Substitutions in a minibinder against a response regulator

The target was a response regulator from Alphaproteobacteria.

Target sequence: MKFYLVDDDSNFVDVMTVLLEAAGHTVFADIAALPAISRIITKRPDCIITDMMMSEMNGLELCAELRTRDELKRAVIIMVSAKIDAHWHGRAKEAGADGYIEKPLNVETFVADVEKIIAGASRDGSDTPAAPEPSLPGRR

Starting binder: PSAAALRRLRRRMYQNPILGGVMEEIRRELDANPGLSEAEKRRIFRRRYPAVFAIVYPEEAAQ

Predicted starting complex, target first:
């Protein structure tokens, strides 16, 4: 699958890139949300993974903007963040995210968690997909 | 991905401070078991950390 990553931490972008490419995926990335919008529309990724907390335009704003674009209506959007409480999960869902992955990443489960969110997301005619269960270290 | 592609990713993994730290942690865990041969450690590594193992041993992952 084709992924587009947006995170202002270049080391973290590289972590996700290595893991996804090792799983056989194609990866594009930007370190800022605003320049990424036109590139994401051009690339038509299957999945966008964005950090929530970025300067200028944050990931919630990016997600909401991408959801206004018909070219991206089938794209899966996953939020990644150290914010773990239900408020932030709810904000991500309202912005149009299909899933939420908590930092720090588990390098062994990250790709499986991403692929599970994509498989559970219904972008061919469904409304909001059921939120995947977060990676535990949170609740339960 | 090919073994050559995985070898390029292995290089990137070791250069990344986050992934490099994960590798050192795995090594310390394996080395904490006295009496294990390197082959036994590699087998435990593959079983417990298959995603990282595929990058570290790309020829085996490509088979």
């Amino acid at each position: 699958m084709k992924f587009y990553l947006v995170d202002d931490d270049s080391n973290f972008v590289d972590v996700m890139t290595v893991l996804l490419e090792a799983a056989g995926h194609t990866v594009f990335a930007d370190i800022a949300a605003l320049p990424a919008i036109s590139r994401i529309i051009t690339k038509r990724p299957d999945c966008i993974i964005t950090d929530m907390m970025m300067s200028e335009m944050n990931g919630l704003e990016l997600c909401a903007e991408l959801r206004t674009r018909d070219e991206l209506k089938r794209a899966v959007i996953i939020m990644v963040s150290a914010k773990i409480d239900a408020h932030w999960h709810g904000r991500a869902k309202e912005a149009g995210a299909d899933g939420y992955i908590e930092k720090p990443l588990n390098v062994e489960t990250f790709v499986a968690d991403v692929e599970k969110i994509i498989a559970g997301a219904s972008r061919d005619g469904s409304d909001t997909p059921a939120a995947p269960e977060p990676s535990l270290p949170g609740r339960r | 991905p090919s073994a050559a592609a995985l070898r390029r990713l292995r290089r990137r993994m070791y250069q990344n401070p986050i992934l490099g730290g994960v590798m050192e942690e795995i090594r310390r865990e394996l080395d904490a078991n006295p009496g294990l041969s390197e082959a036994e450690k590699r087998r435990i590594f593959r079983r417990r950390y298959p995603a990282v193992f595929a990058i570290v041993y790309p020829e085996e992952a490509a088979q």

The structures and binding effects described here, however plausible, were computed rather than measured.

The first mutant had leucine in place of the binder's Ala3 and phenylalanine in place of Met13, and its predicted affinity exceeded that of the starting design. Both positions lay in helix 1. Position 3 stayed clear of the target, but Phe13 rested against the target's Val18, which methionine had only grazed, and the binder's Ile55 reached that valine too. Fuller burial of this nonpolar side chain may have helped. The mutant became the template for further substitutions.

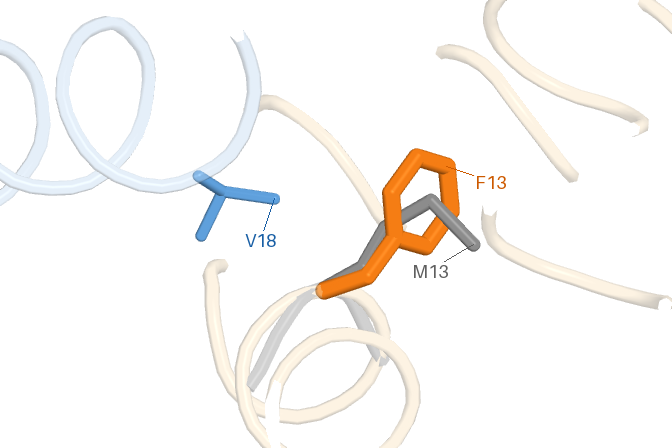
Phenylalanine in place of Met13 beside the target's Val18, with the old side chain gray, the new one orange and target residues blue. Here and below, any dashes link polar atoms that lie close in one sampled model; the discussion ignores those that don't recur across predictions.

Lysine in place of Arg48 and threonine in place of Ala51 left modelled target engagement about the same. Position 48, in helix 3, made no lasting contact. In helix 4, Thr51 kept alanine's packing and backbone hydrogen bond with the target's Glu108 and added another hydrogen bond, as its hydroxyl allows. Ile55, however, lost the target's Val18. The template was retained.

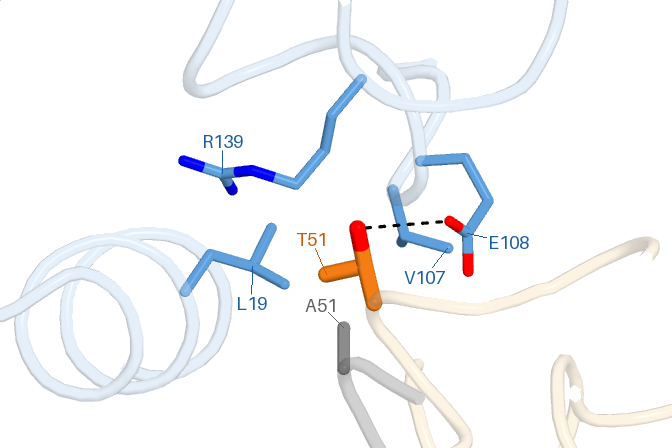
Threonine in place of Ala51, with the target's Leu19, Val107, Glu108 and Arg139.

A mutant with glutamate in place of Arg27, valine in place of Ile44 and threonine in place of Ala51 was expected to bind much as the template did. Positions 27 and 44, in helices 2 and 3, were off the interface. Thr51 again added a hydrogen bond to the target's Glu108, while Phe13 slipped off the target's Val18. None of these substitutions was kept.

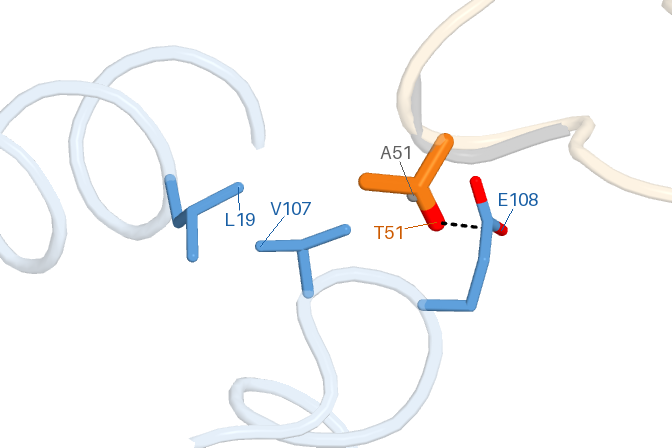
Threonine in place of Ala51 near the target's Leu19, Val107 and Glu108.

With tyrosine in place of Phe13 and methionine in place of Ile18, the target was predicted to be bound far worse. Tyr13 still met the target's Val18. Met18, in helix 2, kept isoleucine's contacts with the target's Asn11 and Val15 and also reached its Phe12, while the binder's Val52 gained the target's Val107. These contacts did not explain the decline, and the mutant was dropped.

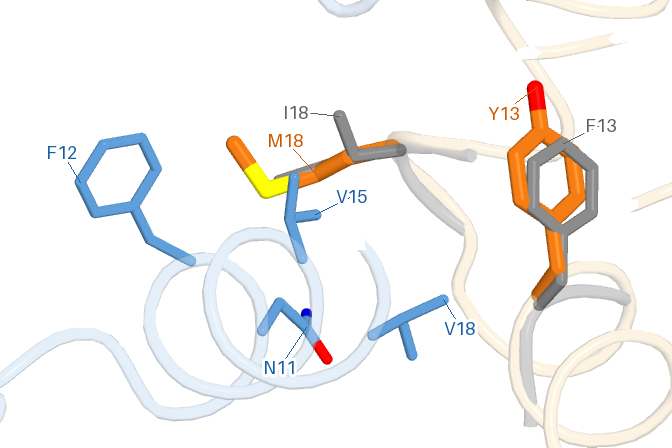
Methionine in place of Ile18 and tyrosine in place of Phe13, with the target's Asn11, Phe12, Val15 and Val18.

The mutant with phenylalanine in place of Leu6, glutamate in place of Leu9 and threonine in place of Ile55 showed much poorer computed binding and could not be placed reliably on the target. Leu6 had only brushed the target's Ala22, but Leu9 in helix 1 and Ile55 in helix 4 had both covered its Val18 and Ala22. Polar replacements probably suited that patch badly, and Glu9 risked repelling the target's Glu21, which Leu9 had also touched.

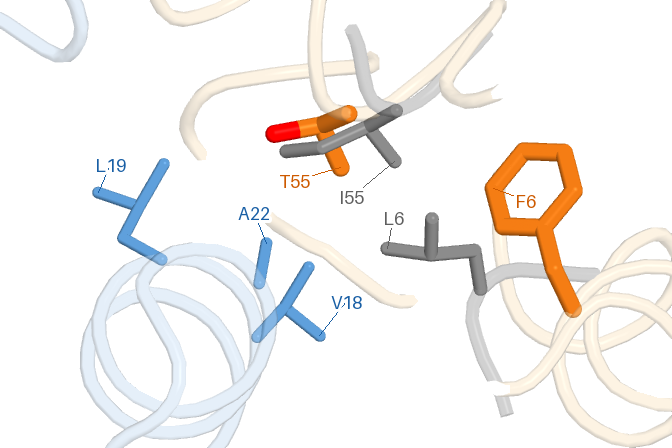
Threonine in place of Ile55 and phenylalanine in place of Leu6, overlaid on the template's pose by the target's Val18, Leu19 and Ala22.

For serine in place of Asn16 and leucine in place of Ile18, predicted affinity was far below the template's. No dependable binding arrangement emerged. Asn16, in the loop after helix 1, had hydrogen-bonded to the target's Asp14 and Asn11 backbone, and the shorter serine may not have reached both. Leucine's different branching could also have altered the fit against the target's Asn11 and Val15.

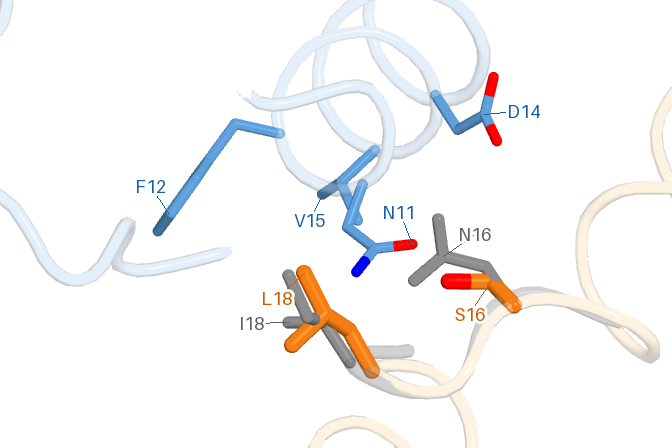
Leucine in place of Ile18 and serine in place of Asn16, with the target's Asn11, Phe12, Asp14 and Val15.

Isoleucine in place of Pro1 and phenylalanine in place of Leu9 sharply reduced modelled engagement. The binder's position on the target became uncertain. The terminal proline had lain against the target's Ala22 and Gly24, and Leu9 against its Val18, Glu21 and Ala22. A rigid ring may have fitted that spot less well than leucine, though either substitution could have been responsible.

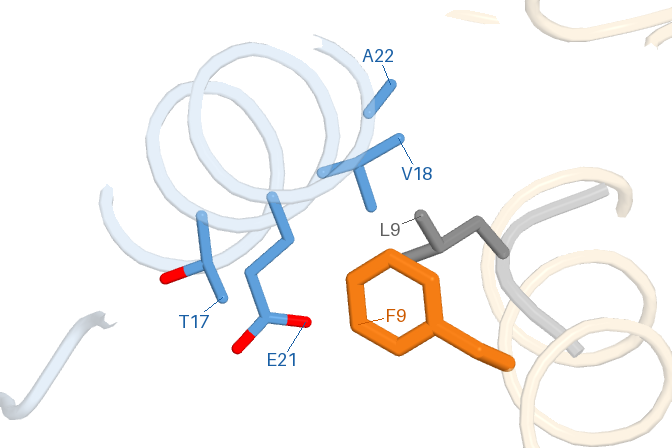
Phenylalanine in place of Leu9, superimposed on the template's pose near the target's Thr17, Val18, Glu21 and Ala22.

The mutant with arginine in place of Gly20 and lysine in place of Arg48 was expected to bind more avidly than the template. Neither position steadily touched the target, before or after. Replacing a flexible glycine might have stiffened helix 2, and the added positive charge might have suited the acidic target surface, but both ideas were conjecture. This mutant became the template.

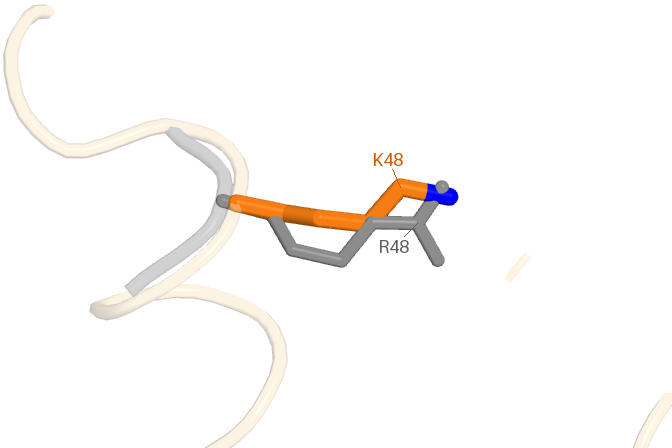
Lysine in place of Arg48, with no target residue near enough to draw.

With aspartate in place of Asn16 and methionine in place of Ile55, the target was predicted to be held far more weakly, and the complex had no well-defined arrangement. Aspartate lacks asparagine's hydrogen-bond donor and would bring a negative charge near the target's Asp14. The more flexible methionine may also have fitted the target's Val18 and Ala22 less snugly than isoleucine.

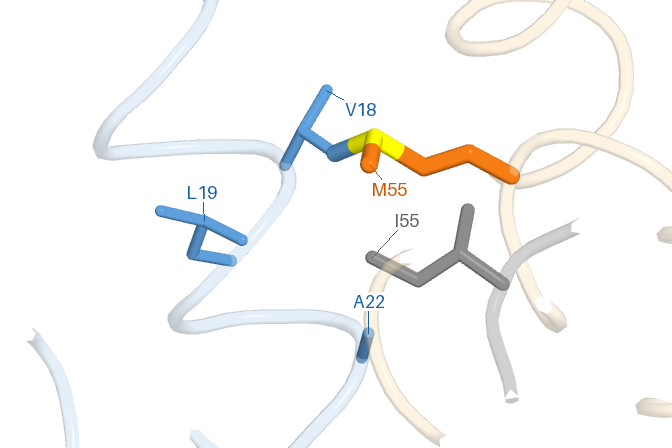
Methionine in place of Ile55 beside the target's Val18, Leu19 and Ala22.

The mutant with tyrosine in place of Leu19 and glycine in place of Ala51 showed much weaker computed binding, again without a trustworthy placement. The binder's Leu19, in helix 2, had sat on the target's Val15 and Val18, where a large ring with a hydroxyl may have been awkward. Glycine could have loosened the stretch of helix 4 whose backbone bonded to the target's Glu108.

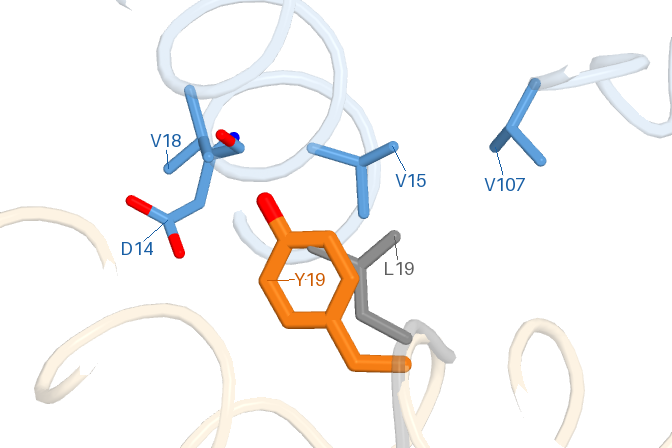
Tyrosine in place of the binder's Leu19, with the target's Asp14, Val15, Val18 and Val107.

With methionine in place of Asn16 and phenylalanine in place of both Glu29 and Tyr57, predicted affinity fell steeply. Positions 29 and 57 made no regular contact. Met16 traded asparagine's hydrogen bonds for packing against the target's Asp14, Val15 and Val18. Meanwhile the binder's Pro17 left the target's Asn11, and its Leu19 and Ile55 left the target's Val18, suggesting that the polar anchor had helped position its neighbours.

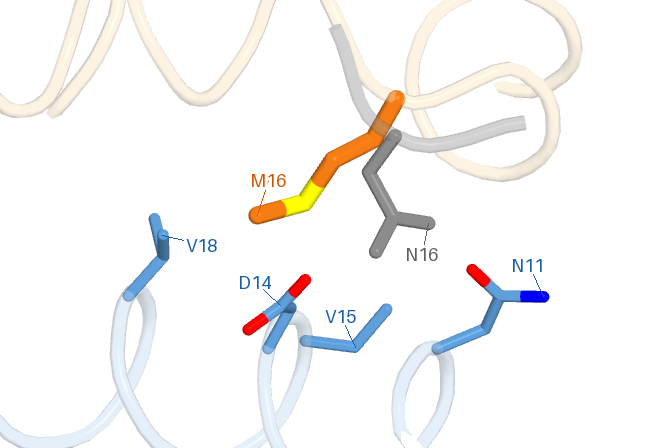
Methionine in place of Asn16 among the target's Asn11, Asp14, Val15 and Val18.

Valine in place of Ile44 and aspartate in place of Lys48 had little effect on modelled engagement. Val44 remained off the interface, and Asp48 only skimmed the target's Glu108, so this part of helix 3 apparently tolerated even a charge reversal. The template stayed as it was.

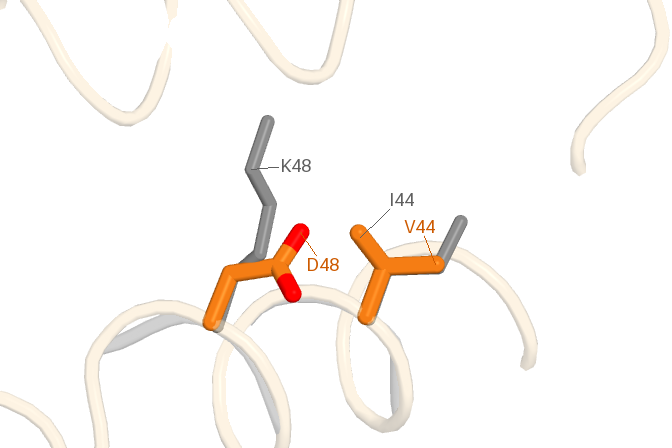
Aspartate in place of Lys48 and valine in place of Ile44, with no target residue in drawing range.

The mutant with glutamate in place of Arg12 and leucine in place of Ile18 was expected to bind far less avidly. Arg12, in helix 1, had formed salt bridges with the target's Asp14 and Glu21 and leaned on its Val18. Glutamate lost all this and put a like charge near Glu21, a likely liability. Leu18 kept isoleucine's contacts and added the target's Phe12, but the binder's Leu19 and Val22 lost the target's Val18 and Val107, respectively.

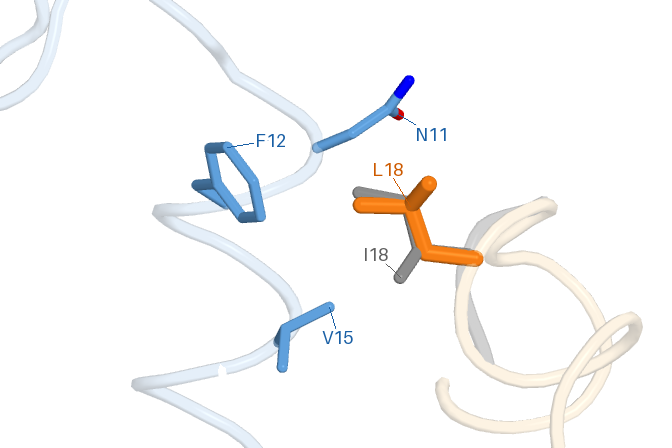
Leucine in place of Ile18 against the target's Asn11, Phe12 and Val15.

With arginine in place of Leu6, glutamate in place of Arg27 and threonine in place of Ala51, the target was predicted to be bound about as well as by the template. Arg6, like leucine, only grazed the target's Ala22, and position 27 stayed out of contact. Thr51 added hydrogen bonds to the target's Glu108, including its backbone, without evident net benefit. The template was unchanged.

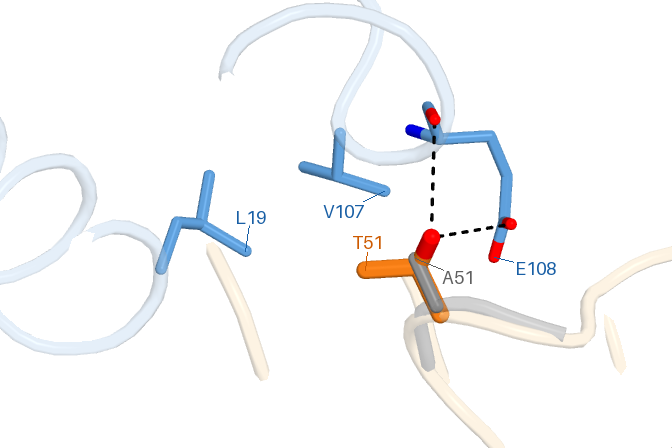
Threonine in place of Ala51 alongside the target's Leu19, Val107 and Glu108.

The mutant with phenylalanine in place of Leu9 and threonine in place of Arg12 showed far poorer computed binding. Phe9 kept the target's Val18 but lost its Glu21 and Ala22, and the short, neutral Thr12 could make no salt bridges. The binder's Pro1, Leu19 and Val22 also each lost a contact, though Val52 gained one. Weaker anchoring of helix 1 may have shifted the whole interface.

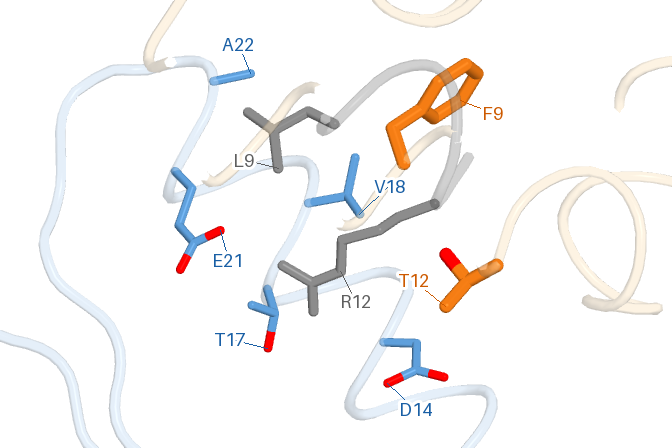
Phenylalanine in place of Leu9 and threonine in place of Arg12, with the target's Asp14, Thr17, Val18, Glu21 and Ala22.

For alanine in place of Glu24, methionine in place of Phe45 and threonine in place of Ala51, predicted affinity was higher than the template's. Positions 24 and 45, in helices 2 and 3, had no steady target contact. Thr51 again added a hydrogen bond to the target's Glu108, but its earlier mutants had only matched their templates. The other substitutions may therefore have contributed indirectly, through the binder's charge or internal packing. All three were kept.

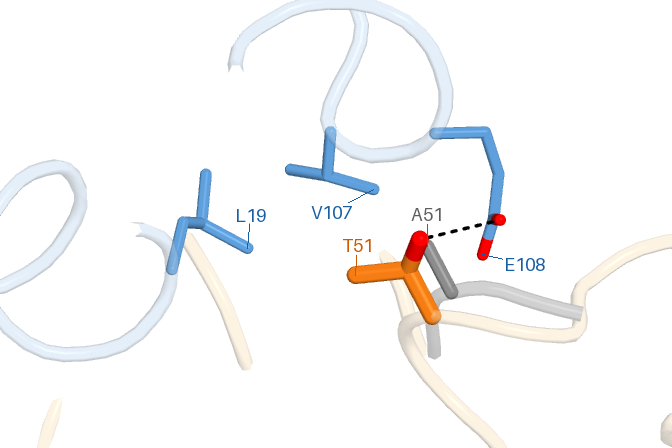
Threonine in place of Ala51, shown with the target's Leu19, Val107 and Glu108.

This mutant was the best overall, predicted to bind far better than the starting design and with a confidently modelled interface. It carried the new residues Leu3, Phe13, Arg20, Ala24, Met45, Lys48 and Thr51, of which only Thr51 steadily touched the target in the final model.

Final binder: PSLAALRRLRRRFYQNPILRGVMAEIRRELDANPGLSEAEKRRIMRRKYPTVFAIVYPEEAAQ

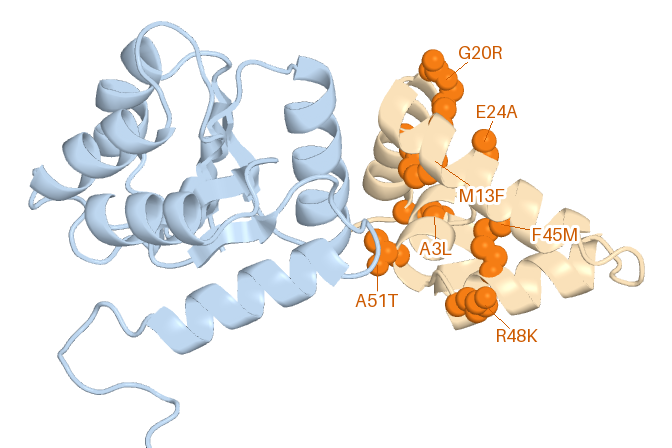
The final complex, with the target pale blue, the binder pale orange and side chains that differ from the start as orange spheres.

For this target, the predictions favored covering its Val15, Val18 and Ala22 with branched aliphatic side chains, supplied by the binder's Leu9, Ile18, Leu19 and Ile55. They favored arginine at binder position 12 to pair with the target's Asp14 and Glu21, and asparagine at 16 to bond to its Asn11 backbone. The target's Glu108 was held by the backbone of binder positions 51 and 52, with threonine welcome at 51 but not sufficient for a gain.

Mutants with acidic residues at binder positions 9, 12 or 16, aromatic rings at 9 or 19, or replacements for Ile18 or Ile55 all fared badly in the models, although no substitution was tested alone. The predictions favored preserving that core and varying the positions around it.